Side-chain changes in a minibinder against a TetR family regulator

The target was a TetR family transcriptional regulator from Micrococcales, possibly a single domain of it. Every structure and every effect on binding described here came from computation, not measurement.

Target sequence: MTEGAGMRRLGREGLLKESLSALAENSQASMLEIASAIGVGRTTLYRHFGDREALVAEVARLGARMFGRAVLDARPEAGTGLEAVERMCERLFALPEVLTLMFADDPIVTDDAFAEAAPDGSDDDVLEWVIARGQADGSITEEVPVTWAAMYVFLTIGSGHLFGLSEDSAEPERRRRALELTIRAVRKTLAAD

Starting binder: PFFFRFRRLSDEELESFLQAFFNSFSDDDDDEEKEFYKFAFKVFSPFNSDRARRILDRFLNRR

Co-folded model of the target and the binder:
């Protein structure tokens, strides 16, 4: 029950997670390049996923699920709404590969992936719900619409992620600074004072 | 909705987001602040008008 010499043995979910990492490193990777990065045979990927397009679609759905779980793990009901937004930023910054696949020039984790990962649309509303709660509890300014604030947070996370991903700063310090700048921008714009 | 990579931003929305970014960093000429704004533009770029690009260029090229 072992693959050829020097190859890893992974279940389908392990193959998918490793494929996500490979595509975050190179979104244009061929099935051969993905298999090589994982340490499995190309035939193994074809057997489990059919073709590259199907694998990429599965990776996109996995990325969307990981994002949604991080948002929920931030405990959106706890504390003030602004504190919940800050925890979301922290949790999402722990998923650099997912953010890379979302904010690339030709993204793999797209709106279609989010729709497929949560067909009832439940994940779409969490950030807006948290912002509305923060406006009600006095932590988030009421001077902007909820939809504007949600968009601002999302785009600021993307900006911070790309700042932190810069090759000039492959150090953990740059990513910590990227998160600090992201939270600073969110607080400066959205906090009620 | 907030994952709207295919949604087109209005010029008004883009200008308001860019203004909020600039306000967030207190006008210091910090290299990190300048780099942060470059990535803000990159995130918005597929949806941007020529006017938004000029606004961003103005703030990045202060002399």
């Amino acid at each position: 029950m072992t693959e050829g010499a020097g190859m890893r043995r992974l279940g389908r979910e392990g193959l998918l997670k490793e494929s996500l990492s490979a595509l975050a490193e190179n979104s244009q990777a061929s099935m051969l390049e993905i298999a090589s990065a994982i340490g499995v045979g190309r035939t193994t990927l074809y057997r489990h996923f059919g073709d590259r397009e199907a694998l990429v679609a599965e990776v996109a759905r996995l990325g969307a699920r990981m994002f949604g779980r991080a948002v929920l793990d931030a405990r959106p009901e706890a504390g003030t709404g602004l504190e919940a937004v800050e925890r979301m930023c922290e949790r999402l910054f722990a998923l650099p590969e997912v953010l890379t696949l979302m904010f690339a020039d030709d993204p793999i984790v797209t709106d279609d992936a989010f729709a497929e990962a949560a067909p009832d649309g439940s994940d779409d509303d969490v950030l807006e719900w948290v912002i509305a709660r923060g406006q009600a509890d006095g932590s988030i300014t009421e001077e902007v619409p909820v939809t504007w604030a949600a968009m601002y947070v999302f785009l600021t996370i993307g900006s911070g992620h790309l700042f932190g991903l810069s090759e000039d700063s492959a150090e953990p310090e740059r990513r910590r600074r990227a998160l600090e700048l992201t939270i600073r921008a969110v607080r400066k714009t959205l906090a009620a004072d | 909705p907030f994952f709207f990579r295919f949604r087109r931003l209005s010029d008004e929305e883009l200008e308001s987001f860019l203004q909020a970014f600039f306000n967030s960093f207190s006008d210091d000429d910090d290299d990190e602040e300048k780099e942060f704004y470059k990535f803000a533009f990159k995130v918005f770029s597929p949806f941007n008008s020529d006017r938004a690009r000029r606004i961003l260029d103005r703030f990045l090229n202060r002399r």

The 63-residue binder met the target with three helices. Its first placed F2 and F3 near target F154. The second laid F17, A20 and F21 along target W148, Y152 and L155, while the third set F36 and F39 against target S159 and F163, with salt bridges alongside.

Each round was compared with the reference, the best design up to that point. Residues numbered 63 or below belong to the binder, and higher numbers to the target.

1. F36V shrank a third-helix ring that lay against target T156, S159, G160, F163 and L181. The variant was predicted to bind on par with the reference and was set aside. Valine reached only F163, so the ring's wider coverage seemed dispensable here.

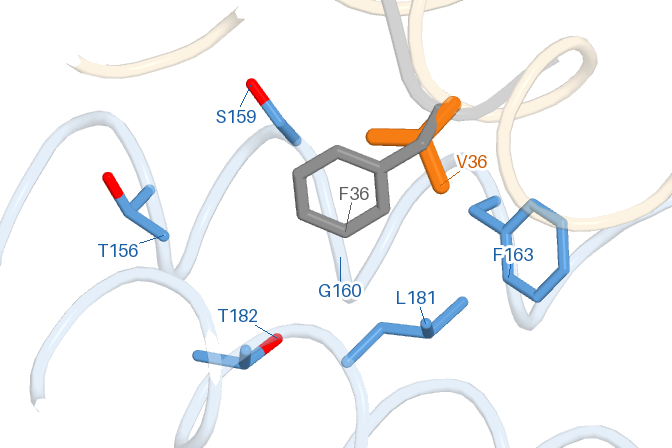
F36V near target S159, F163 and L181, with the old side chain gray, the new one orange and target residues blue. The close-ups each come from a single predicted structure, whose polar contacts are dashed; the text goes by what most predictions agree on, which may be fewer bonds.

2. In R5L+F17Y+S26E, the main interface residue was F17, which touched target W148, M151, Y152 and L155; R5 had no stable partner and S26 grazed R184. The modelled complex was no different in strength, and the reference stood. Y17 left W148 and M151 but hydrogen-bonded to T156 and S159, perhaps an even trade.

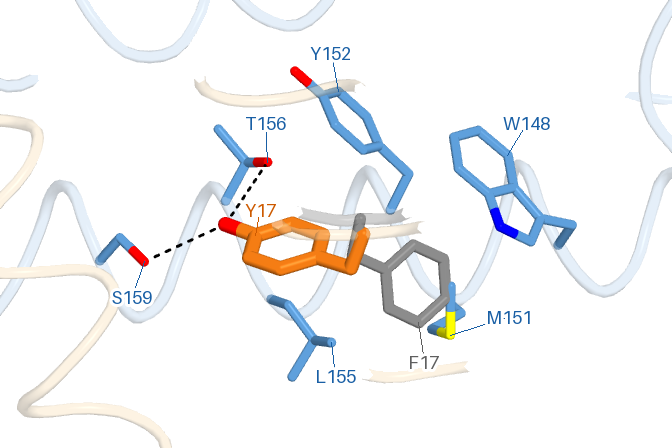
F17Y with target W148, M151, Y152, L155, T156 and S159.

3. F39L replaced a third-helix ring resting on target S159, L162, F163 and S166. Predicted affinity was conserved, and the substitution was not kept. Leucine still met L162 and F163, suggesting that this patch did not require an aromatic partner.

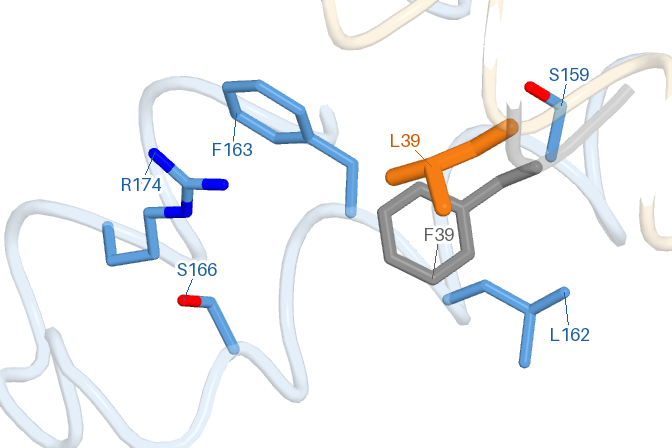
F39L beside target S159, L162, F163 and S166.

4. F4L+S24Q altered F4, which brushed target D111, and S24, which hydrogen-bonded to Y152, R184 and T189 and touched A185 and K188. The pair was predicted to leave binding unchanged and was dropped. Q24 retained A185, K188 and the T189 bond, possibly enough to preserve the site, while the L4 backbone bonded to D111.

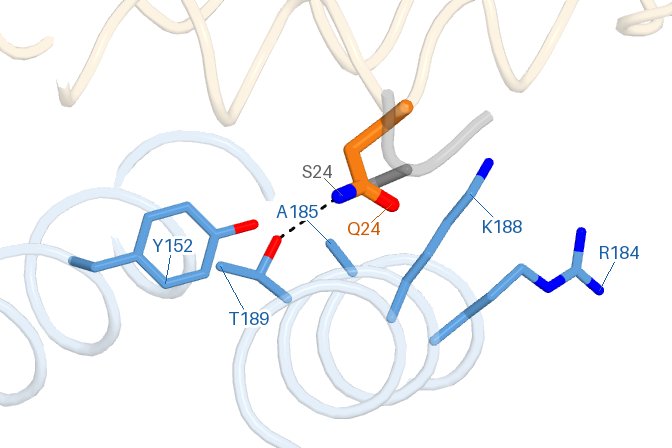
S24Q among target Y152, R184, A185, K188 and T189.

5. F3E+F39W+K42R changed F3, which lay on target M102, D111 and F154, along with F39 on the L162 and F163 patch and K42 at its edge. Together they preserved computed binding, leaving the reference in place. E3 made only a backbone hydrogen bond to D111, W39 gained a hydrogen bond to S166, and R42 remained peripheral. Losses and gains may have cancelled.

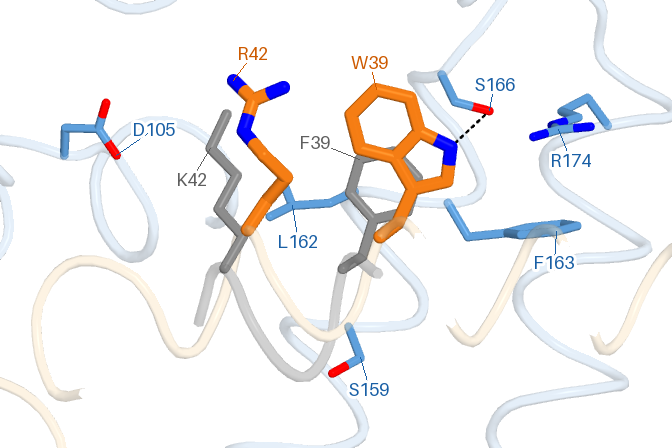
F39W+K42R near target L162, F163 and S166.

6. F3Y added a hydroxyl to the first-helix ring touching target M102, D111 and F154. The computed verdict was neutral, so F3 stayed. Tyrosine touched D111 alone, which suggested that the other contacts of F3 contributed little.

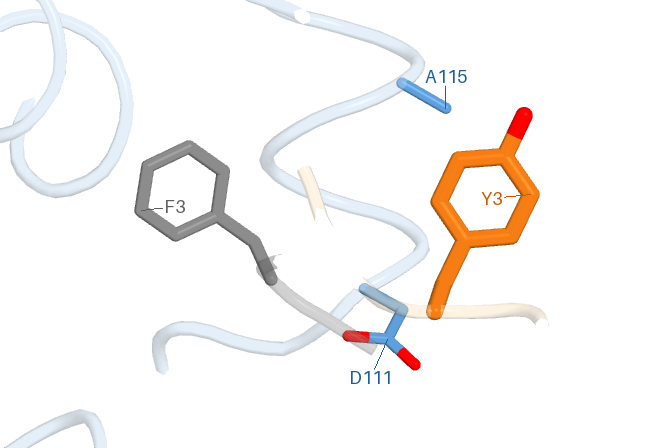
F3Y near target D111 and A115, with the old binder superimposed on the new pose.

7. F2Y+A40R changed F2, which rested on target F154, and A40, which scarcely reached S159. Binding was predicted to match the reference, and neither was retained. The binder shifted, with Y2 only skimming D111 and F154 while R40 lay against Y152 and hydrogen-bonded to it. That movement made the individual effects hard to read.

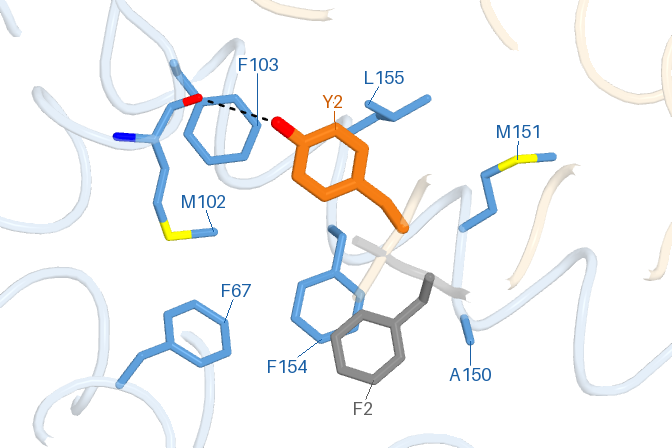
F2Y with target F67, M102, M151 and F154.

8. F17M put a flexible chain in place of the second-helix ring on target W148, M151, Y152 and L155. The modelled complex was tighter, and this variant became the reference. M17 kept all but L155; elsewhere, binder F21 reached S159 and E33 formed a salt bridge with R184. Methionine may have fitted this hydrophobic surface more easily than either ring, letting its neighbours settle.

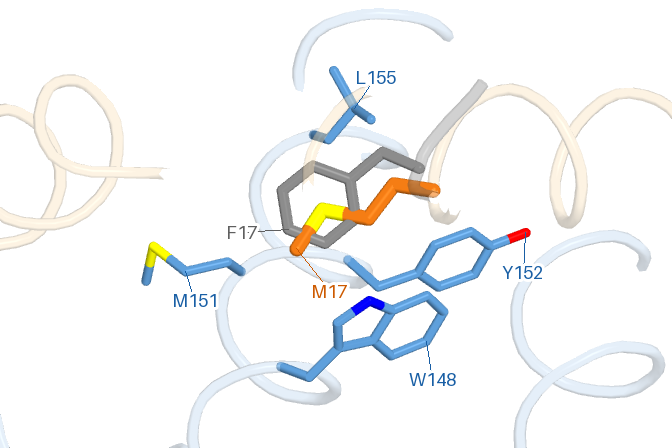
F17M against target W148, M151, Y152 and L155.

9. A20G removed a second-helix methyl group that sat against target W148. Predicted affinity was severely compromised, so alanine stayed. G20 no longer packed against W148 and only grazed Y152 and T189. The likely costs were a gap beside the tryptophan and a less stable helix, since glycine frees the backbone.

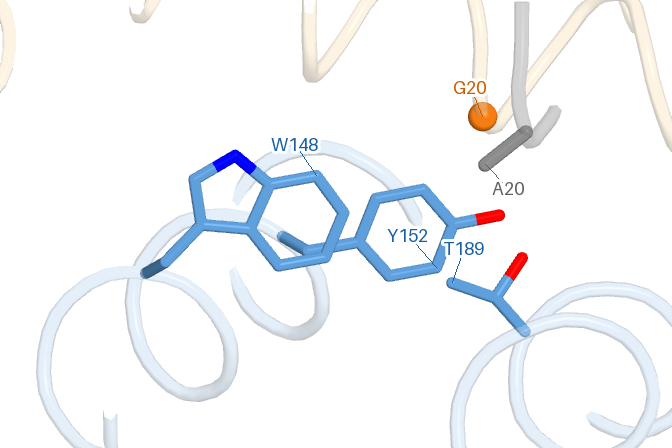
A20G near target W148, Y152 and T189.

10. F2I+E32D+F39M changed three contact residues: F2 on target F67, D111 and F154; E32 on F163 and paired with R174; and F39 on S159, L162 and F163. The set was predicted to leave binding unchanged and was not adopted. I2 lost its aromatic partners, D32 paired with both R174 and R177, and M39 kept the old contacts. The added salt bridge may have offset the lost packing.

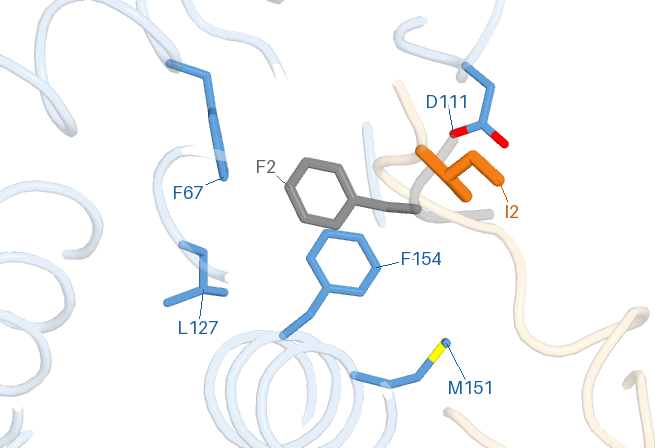
F2I with target F67, D111, M151 and F154.

11. F36M+F39L replaced both third-helix rings around target S159 and F163, where F36 also touched G160 and L181. The pair preserved modelled binding, and the reference held. M36 kept those partners and added T182, while L39 covered L162 and F163. Aliphatic chains apparently served this surface as well as rings.

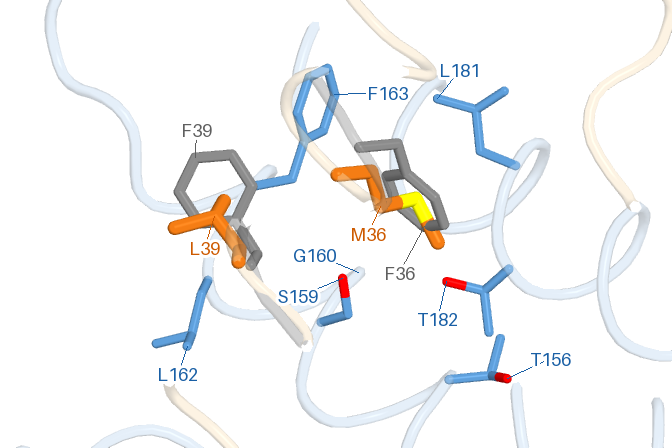
F36M+F39L near target S159, L162, F163, L181 and T182.

12. F3Y+E32D+F39Q revisited F3, now on target M102, T110, D111 and F154, along with E32, paired with R174, and F39, on S159, L162 and F163. The prediction was neutral, and nothing was carried forward. Y3 kept only F154, D32 switched to R177, and Q39 still lay against L162 and F163. Position 39 seemed to accept even a polar side chain.

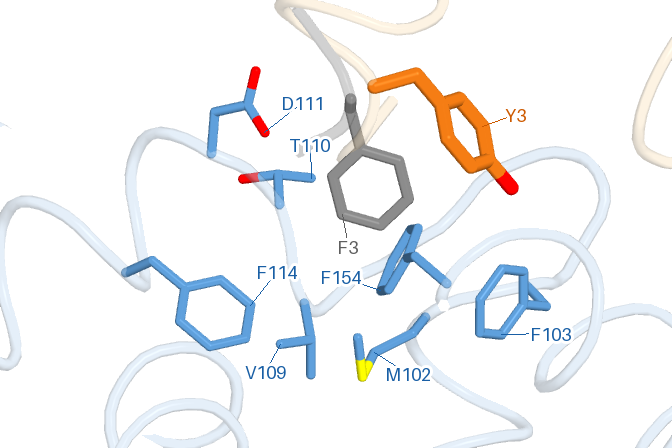
F3Y with target M102, T110, D111 and F154.

13. S16G+F25L changed S16, hydrogen-bonded to target W148, and loop residue F25, which covered L181, R184 and A185. The variant was predicted to bind more loosely than the reference and was discarded. G16 lost the hydrogen bond, and L25 left its patch, merely brushing K188. Either loss, or another glycine in the second helix, could have been responsible.

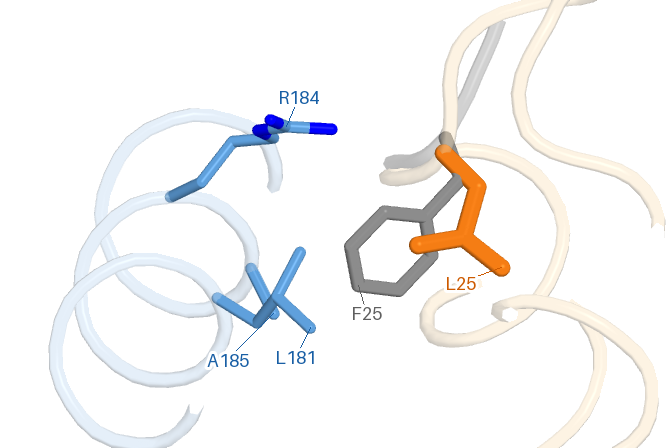
F25L beside target L181, R184 and A185.

14. S24G removed a side chain that touched target A185 and K188 and hydrogen-bonded to T189. The computed complex was looser, so serine remained. G24 only skimmed K188, and binder F21 and F25 lost contacts too. Since glutamine had kept the T189 bond and been tolerated, the site probably needed a polar side chain, or simply more helix support than glycine gave.

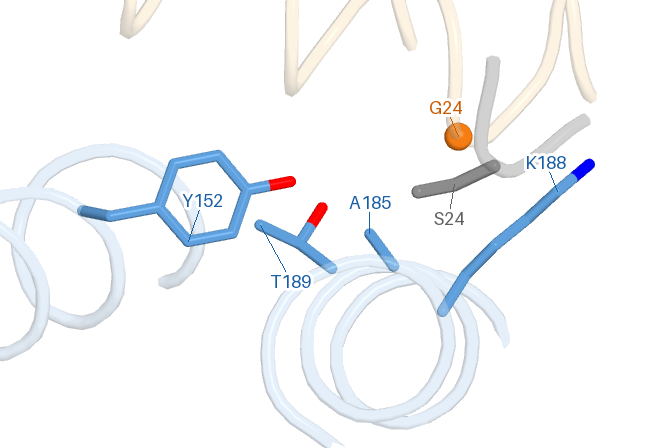
S24G with target Y152, A185, K188 and T189.

15. E32D+A40Y+P46M changed three third-helix residues: E32, on target F163 and paired with R174; A40, whose backbone bonded to S159; and P46, barely reaching A104 and D105. Predicted affinity improved, and all three entered the reference. D32 paired with R177, Y40 lay against L155, T156 and S159, and M46 met F103 and A104. The new packing was a plausible cause, as E32D had appeared in two neutral sets, but no substitution was tested alone.

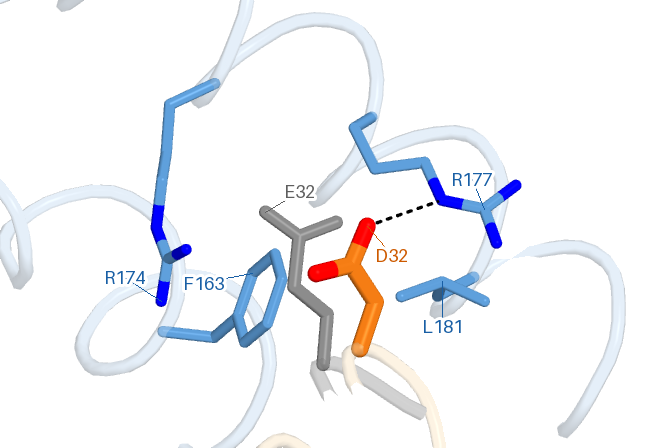
E32D near target F163, R174, R177 and L181.

16. F3R+E35M replaced F3, by now touching only target D111, and E35, which rested on F163 and paired with R174. The pair was predicted to leave binding unchanged and was left out. R3 kept the backbone bond to D111, and M35 kept F163 without the salt bridge, suggesting that this charge pair was not essential.

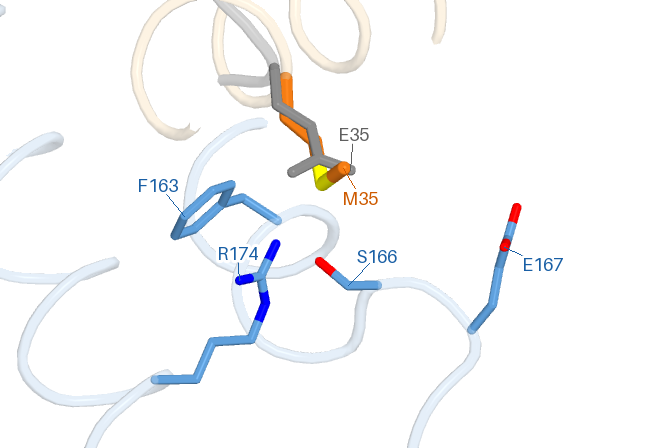
E35M with target F163, S166, E167 and R174.

17. N23D put a negative charge on a second-helix residue that hardly reached target K188. It preserved computed binding and was not taken up. D23 stayed just as marginal and formed no salt bridge, which probably explained the lack of effect.

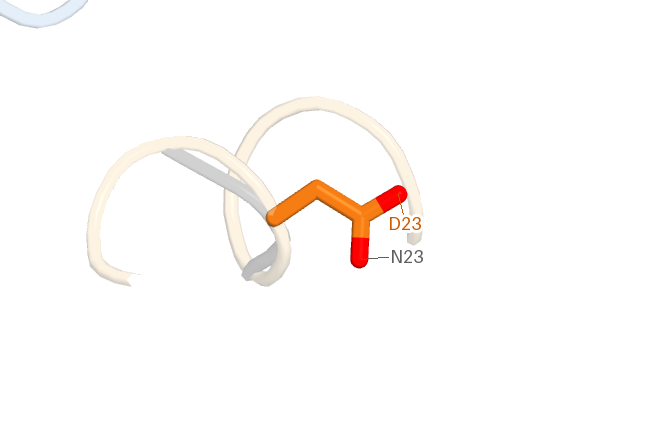
N23D, with no target residue close enough to be drawn.

18. F39A+R53K trimmed the ring on target S159, L162, F163 and S166 and changed a fourth-helix arginine with no lasting target contact. The computed verdict was a gain, and both were kept. A39 still touched S159, L162 and F163, while K53 stayed off the interface. A small residue may have eased the fit beside the new Y40, but the contacts did not explain the gain, and neither substitution was isolated.

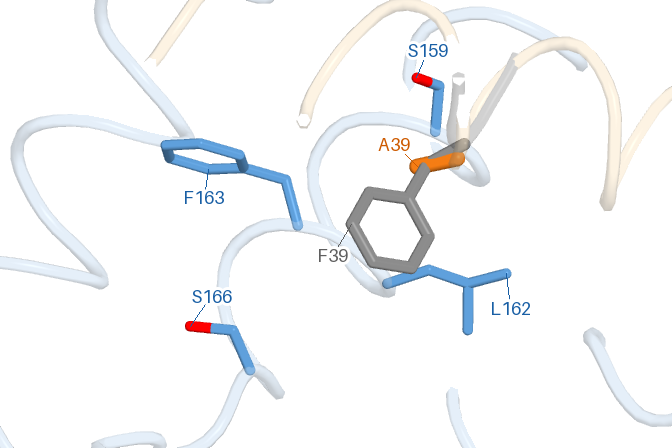
F39A against target S159, L162, F163 and S166.

The best design overall carried F17M+E32D+F39A+A40Y+P46M+R53K. It was predicted to bind far better than the starting design, with a confidently modelled interface.

Final binder: PFFFRFRRLSDEELESMLQAFFNSFSDDDDDDEKEFYKAYFKVFSMFNSDRAKRILDRFLNRR

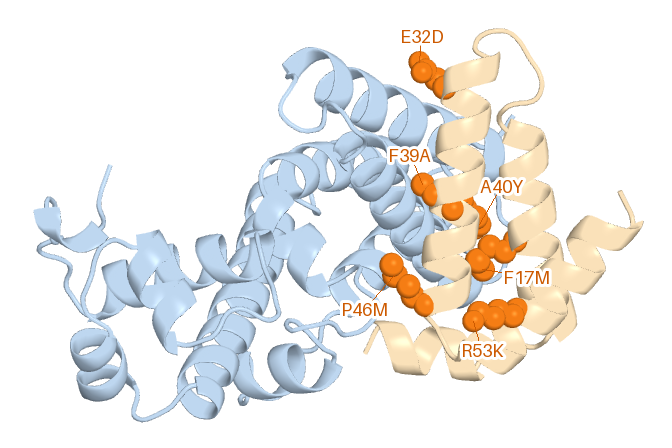
The final complex, with the target pale blue, the binder pale orange and side chains differing from the start as orange spheres.

For this target, the predictions favored a close fit of the binder's second helix against target W148, M151 and Y152. That meant flexible, hydrophobic methionine at 17, alanine at 20, and serine at 24, where glutamine was also tolerated. S16 and F25 were worth keeping, although they were tested only together. Glycine in this helix was the clearest thing to avoid, especially at 20.

Along the third helix, the models favored tyrosine at 40 against target L155, T156 and S159, methionine at 46 against F103 and A104, and an acid at 32 near R177, with the evidence applying to the combination. Hydrophobic residues of several sizes served at 36. Position 39 needed no bulk, and alanine featured in the best design. Changes at binder positions 2, 3, 23 and 35 brought no predicted benefit in the variants tried.